Side-chain choices in a nanobody against a ribosome hibernation promoting factor

The surface covered here, on ribosome hibernation promoting factor from a Leptospiraceae bacterium, spans neighboring strands, loops and helix ends, and mixes charged with nonpolar side chains. All structures and outcomes below come from calculation, not from binding measurements.

Target sequence: MDISYHWHNVEQSDAIEDYTNKKIQKLADHFSSLMSAVVRFKVEKLDQFVELAIDADGHQFIASERDHDLYAAIDLAEEKLEKQIRRHKEKHLSKRHRPRNP

Starting nanobody: QVQLQESGGGLVQAGGSLRLSCAASGRTSSLLLMAWFRQTPGKEREFVAAIYLPSDNKLYADSVKGRLTISRGNAKNTVSLQMNVLKPDDTAVYYCAATDKRRGDDLDYWGQGTQVTVSS

Computed backbone of the complex, before any changes:
Amino acid sequence: MDISYHWHNVEQSDAIEDYTNKKIQKLADHFSSLMSAVVRFKVEKLDQFVELAIDADGHQFIASERDHDLYAAIDLAEEKLEKQIRRHKEKHLSKRHRPRNP
Amino acid sequence: QVQLQESGGGLVQAGGSLRLSCAASGRTSSLLLMAWFRQTPGKEREFVAAIYLPSDNKLYADSVKGRLTISRGNAKNTVSLQMNVLKPDDTAVYYCAATDKRRGDDLDYWGQGTQVTVSS
């Protein structure tokens, strides 16, 4: 998977990128072919912002979050994306949720 | 409520070191962030460093990176600011601040400040 990082008004951190890579890989496990992700980090005074955008299976999933702690913002953004992905998969499978007779 | 008490300020020669400490007391269990700010007369208060207590994540102003280090102190709800290679421009009143909020620039609790003076 290809992940691009953009750091705006904040110093790049290998530790934060490593953490974010793990979160994105967890999301990628929902797809057979995750194509790309773009991650944007920004700091404004004490607030730290993340935008996660994942392009997979012809769809884009995007979430933005903020927190004083960038690790917390990343966690919240990943949770938001996971919910979007679940809703997308449920909608795609909407007529197949009937129980099957054994 | 939360009370904050700074200590460790004083006079130091340029190139020297100083360690500030801030102790939080009162209803401290919900605190999420502790930070240091500084202010010189006639200027706005300037952010120095912050530490997010659950994760130990740290944030520094560009002007202090590599010279000042925020860390947890030995005592519960205590943070320290290690100040190395001090310059006359570091002369200021240093304030400890804290909040139980996850976002925003307005911190709820402030100490009275401790003077740091760096002579050339």

Numbering is sequential along each chain, without antibody conventions. Every replacement is in the nanobody. Each mutant is made from, and compared with, the reference, meaning the best design so far. The first reference is the starting nanobody, which has no reliably modelled position on the target.

What does Tyr52Arg+Gly104Ser do? These CDR2 and CDR3 residues have no assignable contacts to begin with.

Prediction: The mutant ranks worse. Its placement is also uncertain, so contacts offer no explanation.

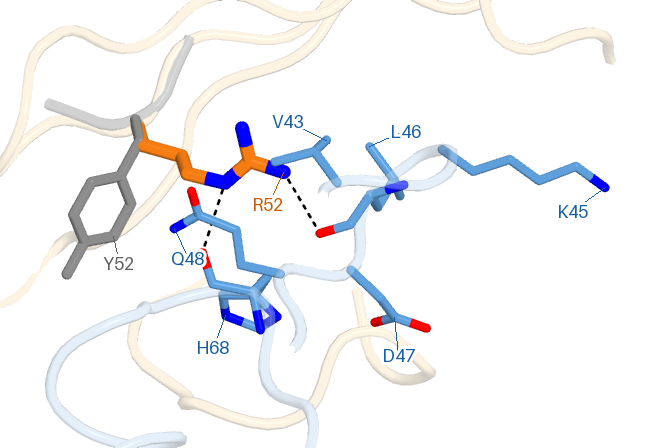
Tyr52Arg near target Leu46, Gln48 and His68, with the old side chain gray, the new one orange and target residues blue. These views use one predicted model apiece and draw its polar contacts as dashes; only those that persist from model to model count as bonds in the text.

How does Arg102Asn fare, removing a CDR3 charge whose partners are likewise undefined?

Prediction: The ranking is essentially unchanged and the pose remains unresolved. Arg102 stays.

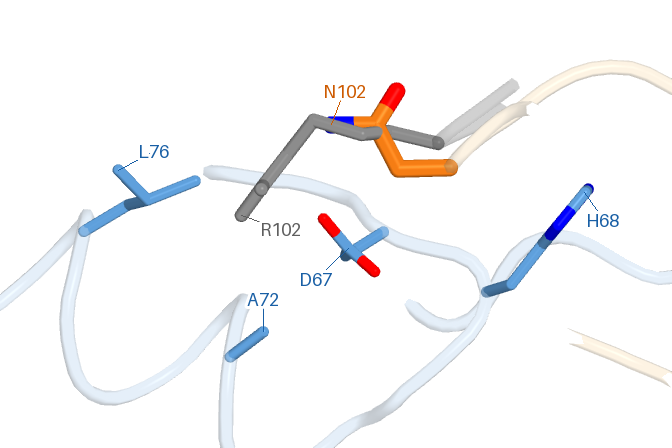
Arg102Asn with target Asp67 and His68.

What follows from Ser55Asp+Lys58Thr, at CDR2 positions without established contacts?

Prediction: The pair ranks far better and becomes the reference. A defined pose emerges, with Asp55 hydrogen-bonding to target Gln48 and the Leu70 backbone and packing against Tyr71. Thr58 only grazes target Val10 and Glu11. A carboxylate suits backbone amides at the start of a helix, which may outweigh the nearby negative charge of target Asp69, but neither replacement is tested alone.

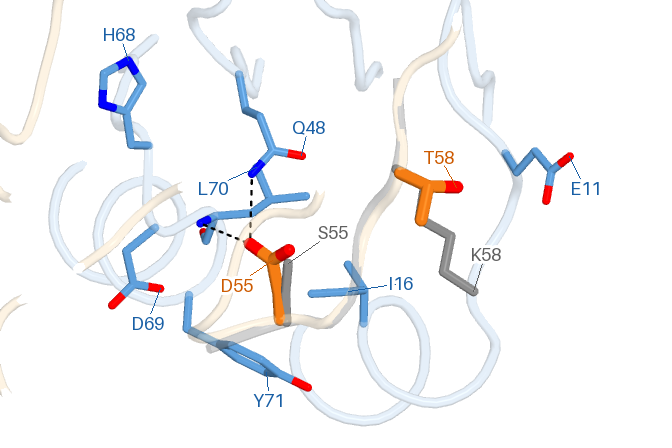
Ser55Asp+Lys58Thr with target Glu11, Gln48, Leu70 and Tyr71.

What about Tyr52Trp+Asn57Phe? Tyr52 hydrogen-bonds to the target's Leu46 backbone and lies against Leu46, Gln48 and His68. Asn57 touches target Val10 and hydrogen-bonds to Gln48.

Prediction: The calculation strongly disfavors this mutant. The nanobody relocates, putting Trp52 on target His30 and Phe57 on Glu82 and Arg86. The larger rings may not fit the original site, though their separate effects are unknown.

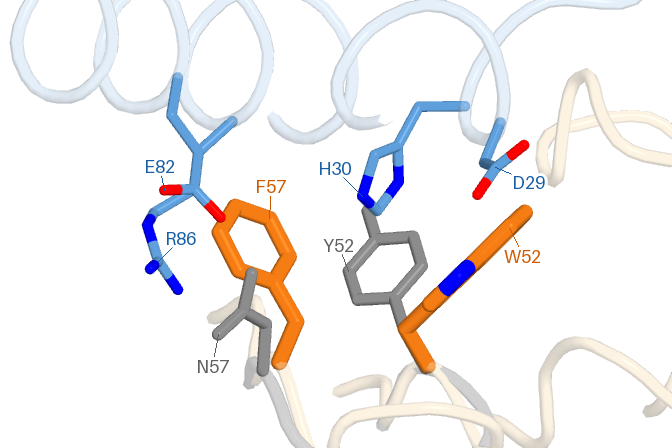
Tyr52Trp+Asn57Phe with target His30, Glu82 and Arg86.

How does Asn57Ile compare, given the same asparagine contacts with target Val10 and Gln48?

Prediction: It is predicted to improve binding and is carried forward. Ile57 loses the hydrogen bond and brushes target Trp7, Val10, Ile16, Gln48 and Leu70. These mostly nonpolar surroundings plausibly suit a hydrocarbon better than an amide, even with light contact.

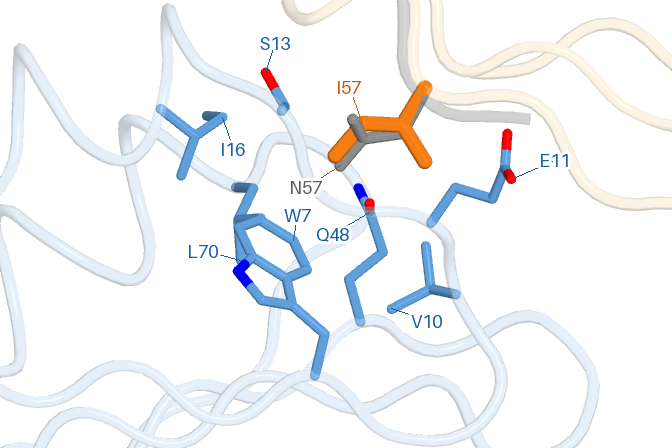
Asn57Ile with target Trp7, Val10, Ile16 and Leu70.

What is the effect of Pro54Lys in CDR2, where proline rests against target Asp69?

Prediction: This mutant ranks better and takes over as the reference. Lys54 also packs against Asp69, without a salt bridge. Nanobody Asp55 gains packing with target Leu70, while nanobody Leu33 leaves His68. A positive charge near the acidic residues may help, as may a freer backbone.

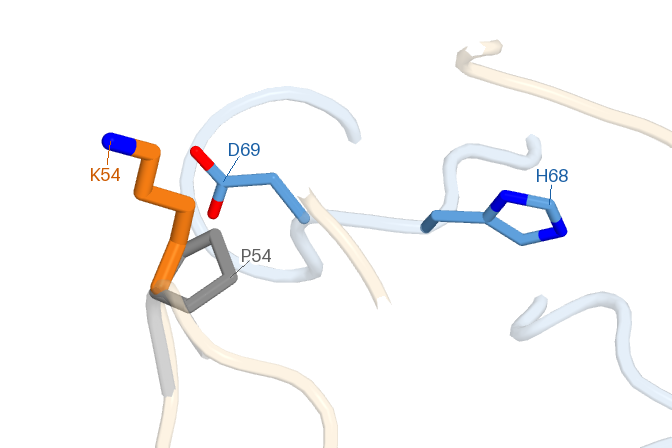
Pro54Lys with target His68 and Asp69.

What happens with Asp105Tyr in CDR3? The aspartate contacts target Lys45, hydrogen-bonds to the Leu46 backbone and sits near the similarly charged Asp47.

Prediction: The replacement is predicted to diminish binding, so Asp105 stays. Tyr105 packs on Lys45 and Leu46 but lacks the hydrogen bond. CDR2 gains contacts with target Glu11, Ser13 and Ile16 while losing packing on Leu70, and nanobody Lys101 loses its backbone bond to His68. These losses apparently outweigh the new contacts and any relief from repulsion.

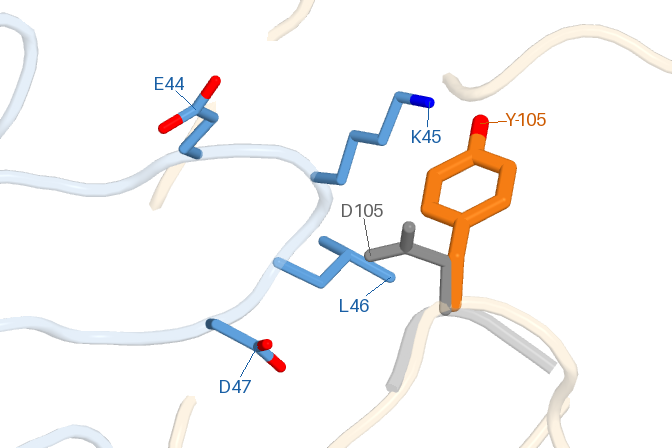
Asp105Tyr with target Lys45, Leu46 and Asp47.

Where does Gly104Thr lead? The backbone of this CDR3 glycine hydrogen-bonds to target Asp47 and His68.

Prediction: It ranks far worse. Thr104 keeps those bonds and adds another to His68, but its neighbors suffer: Arg102 loses its salt bridge to target Asp69, and Asp105 its bond to the Leu46 backbone. Accommodating a side chain probably distorts the loop.

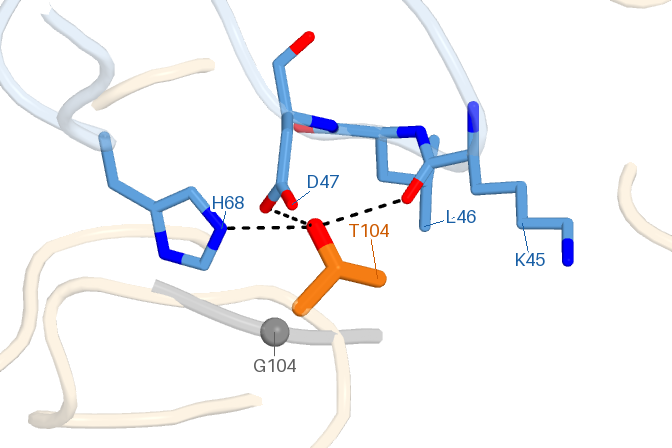
Gly104Thr with target Asp47 and His68.

And Gly104Lys, which puts a long, positive side chain on the backbone that meets target Asp47 and His68?

Prediction: Modelled binding is greatly impaired. The nanobody takes a different pose, with Lys104 just reaching target Ser32. Nearby acids do not rescue it, suggesting that space or backbone shape matters more here than charge.

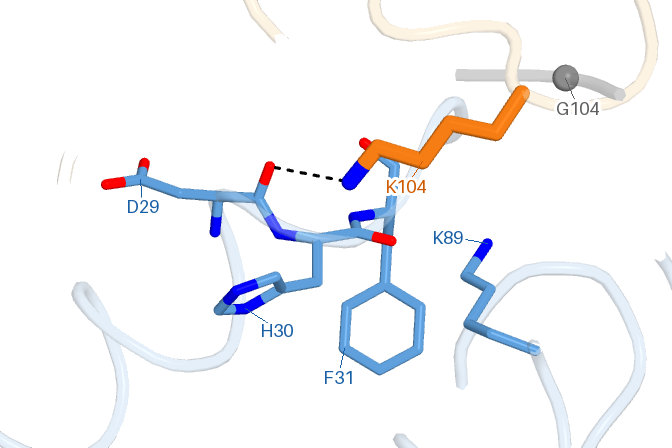
Gly104Lys with target Asp29, His30 and Phe31.

What does Tyr52Asn do, replacing the residue that bonds to the target's Leu46 backbone and packs on Leu46, Gln48 and His68?

Prediction: The mutant falls far below the reference. Asn52 packs on and hydrogen-bonds to Gln48 alone. Nanobody Leu33 shifts from Leu46 to His68 and Leu59 meets Leu46, while Lys101 and Arg102 lose their links to target His68 and Asp69, respectively. Asparagine seems too short to span the site as tyrosine does.

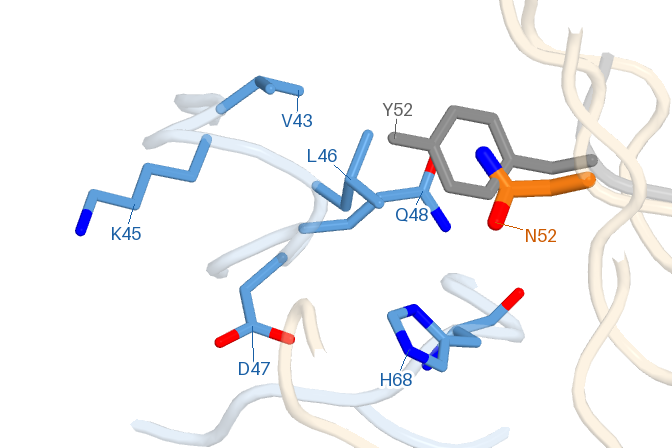
Tyr52Asn with target Leu46, Gln48 and His68.

How does the charge reversal Arg103Glu fare in CDR3? Arg103 forms a salt bridge with target Glu65 and, despite their shared charge, lies along Arg66 and hydrogen-bonds to its backbone.

Prediction: It is heavily disfavored by the calculation. The pose changes, leaving Glu103 against target Ser32. At the original site, glutamate would probably repel Glu65, and it cannot donate arginine's hydrogen bond.

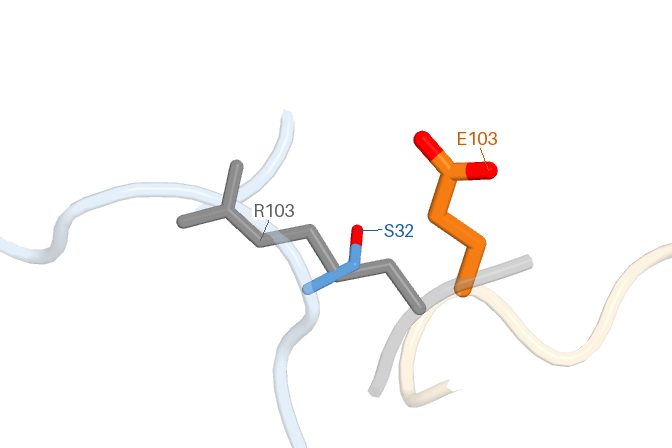
Arg103Glu with target Ser32.

What comes of Leu107Tyr, where the CDR3 leucine presses against target Leu46?

Prediction: The mutant ranks much worse, and no dependable pose remains. A larger, more polar ring may spoil the leucine-to-leucine fit, but there are no contacts to confirm this.

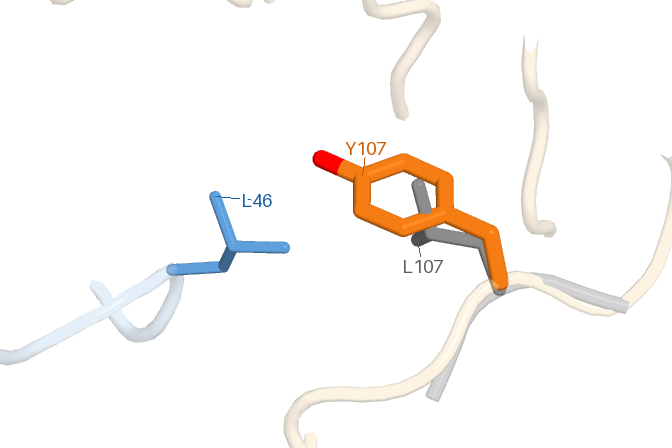
Leu107Tyr with target Leu46.

What about Thr99Val, which swaps a hydroxyl for a methyl on a CDR3 residue that only skims target His68?

Prediction: Binding is predicted to diminish sharply. The nanobody docks differently, with Val99 lightly touching target Ser32. The faint original contact does not explain this; perhaps the hydroxyl supports CDR3's own shape.

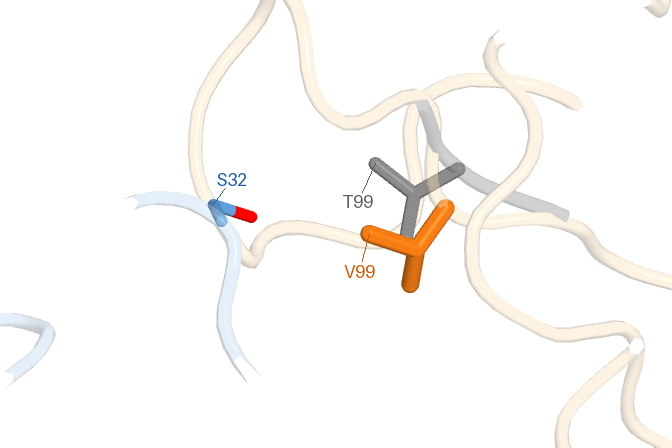
Thr99Val with target Ser32.

How does Leu32Lys+Asp105Tyr compare? Leu32, in CDR1, leans on target His68, while Asp105 contacts Lys45 and the Leu46 backbone.

Prediction: The pair ranks far worse. In a different pose, Lys32 has no stable partner, and Tyr105 hydrogen-bonds to target Asp57 and packs on His92. Asp105Tyr alone costs less, suggesting that Leu32Lys adds harm, at least in this combination.

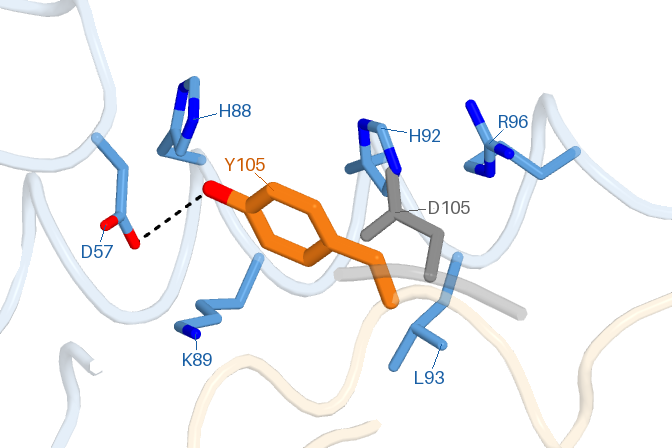
Asp105Tyr in the double mutant, with target Asp57 and His92.

What does Leu33Asn change, at a CDR1 position that packs against target Leu46?

Prediction: It is predicted to impair binding. Asn33 makes only glancing contact with Leu46 and His68. A smaller, polar side chain is probably a poorer cover for the target's leucine.

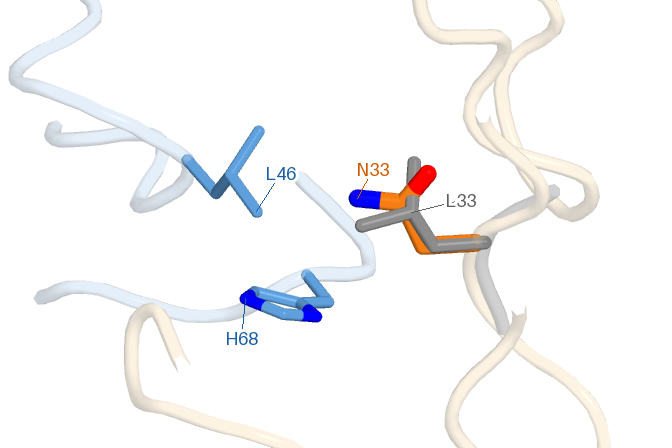
Leu33Asn with target Leu46 and His68.

What is the result of Gly104Asn, placing an amide side chain where glycine's backbone bonds to target Asp47 and His68?

Prediction: The calculation strongly disfavors it. The nanobody moves, and Asn104 packs against and hydrogen-bonds with target Lys89 and His92. As with threonine and lysine, the original site seems to accommodate a side chain poorly.

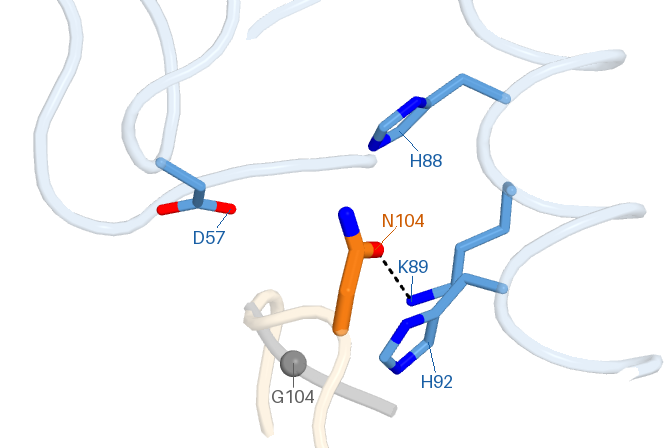
Gly104Asn with target Lys89 and His92.

The best design overall is Pro54Lys+Ser55Asp+Asn57Ile+Lys58Thr. It ranks far better than the start and has a confidently modelled interface.

Final nanobody: QVQLQESGGGLVQAGGSLRLSCAASGRTSSLLLMAWFRQTPGKEREFVAAIYLKDDITLYADSVKGRLTISRGNAKNTVSLQMNVLKPDDTAVYYCAATDKRRGDDLDYWGQGTQVTVSS

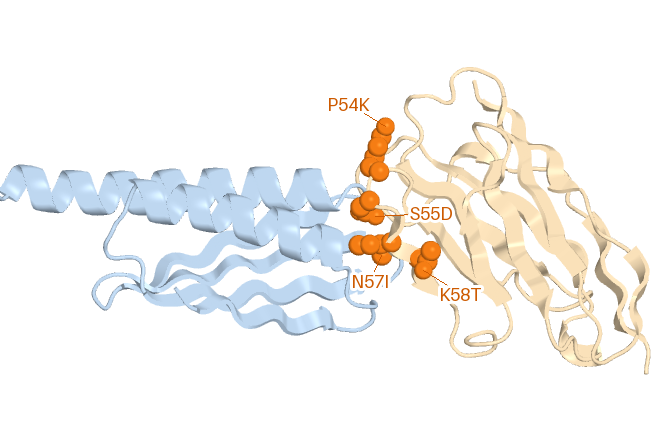
The final complex, with the target pale blue, the nanobody pale orange and the replaced side chains as orange spheres.

On this target, the predictions favor nonpolar cover for Leu46, supplied by nanobody Leu33, Leu107 and framework Phe47. They favor tyrosine at nanobody position 52, reaching the target's Leu46 backbone, Gln48 and His68, with Leu32 also against His68.

In CDR3, the modelled interface uses Arg102 against target Asp67 and Asp69, Arg103 against Glu65, and Gly104 and Asp105 for hydrogen bonds along the Leu46–Asp47 segment. In CDR2, the calculation prefers lysine to proline at 54 and a nonpolar Ile57 beside target Leu70. Asp55, adopted together with Thr58, supplies a hydrogen-bond acceptor at the Leu70 backbone.

The predictions argue against side chains at 104, a negative charge at 103, tyrosine at 105 or 107, asparagine at 33 or 52, and loss of the Thr99 hydroxyl. A new local contact is not favored when it comes at the expense of the hydrogen bonds and packing around it.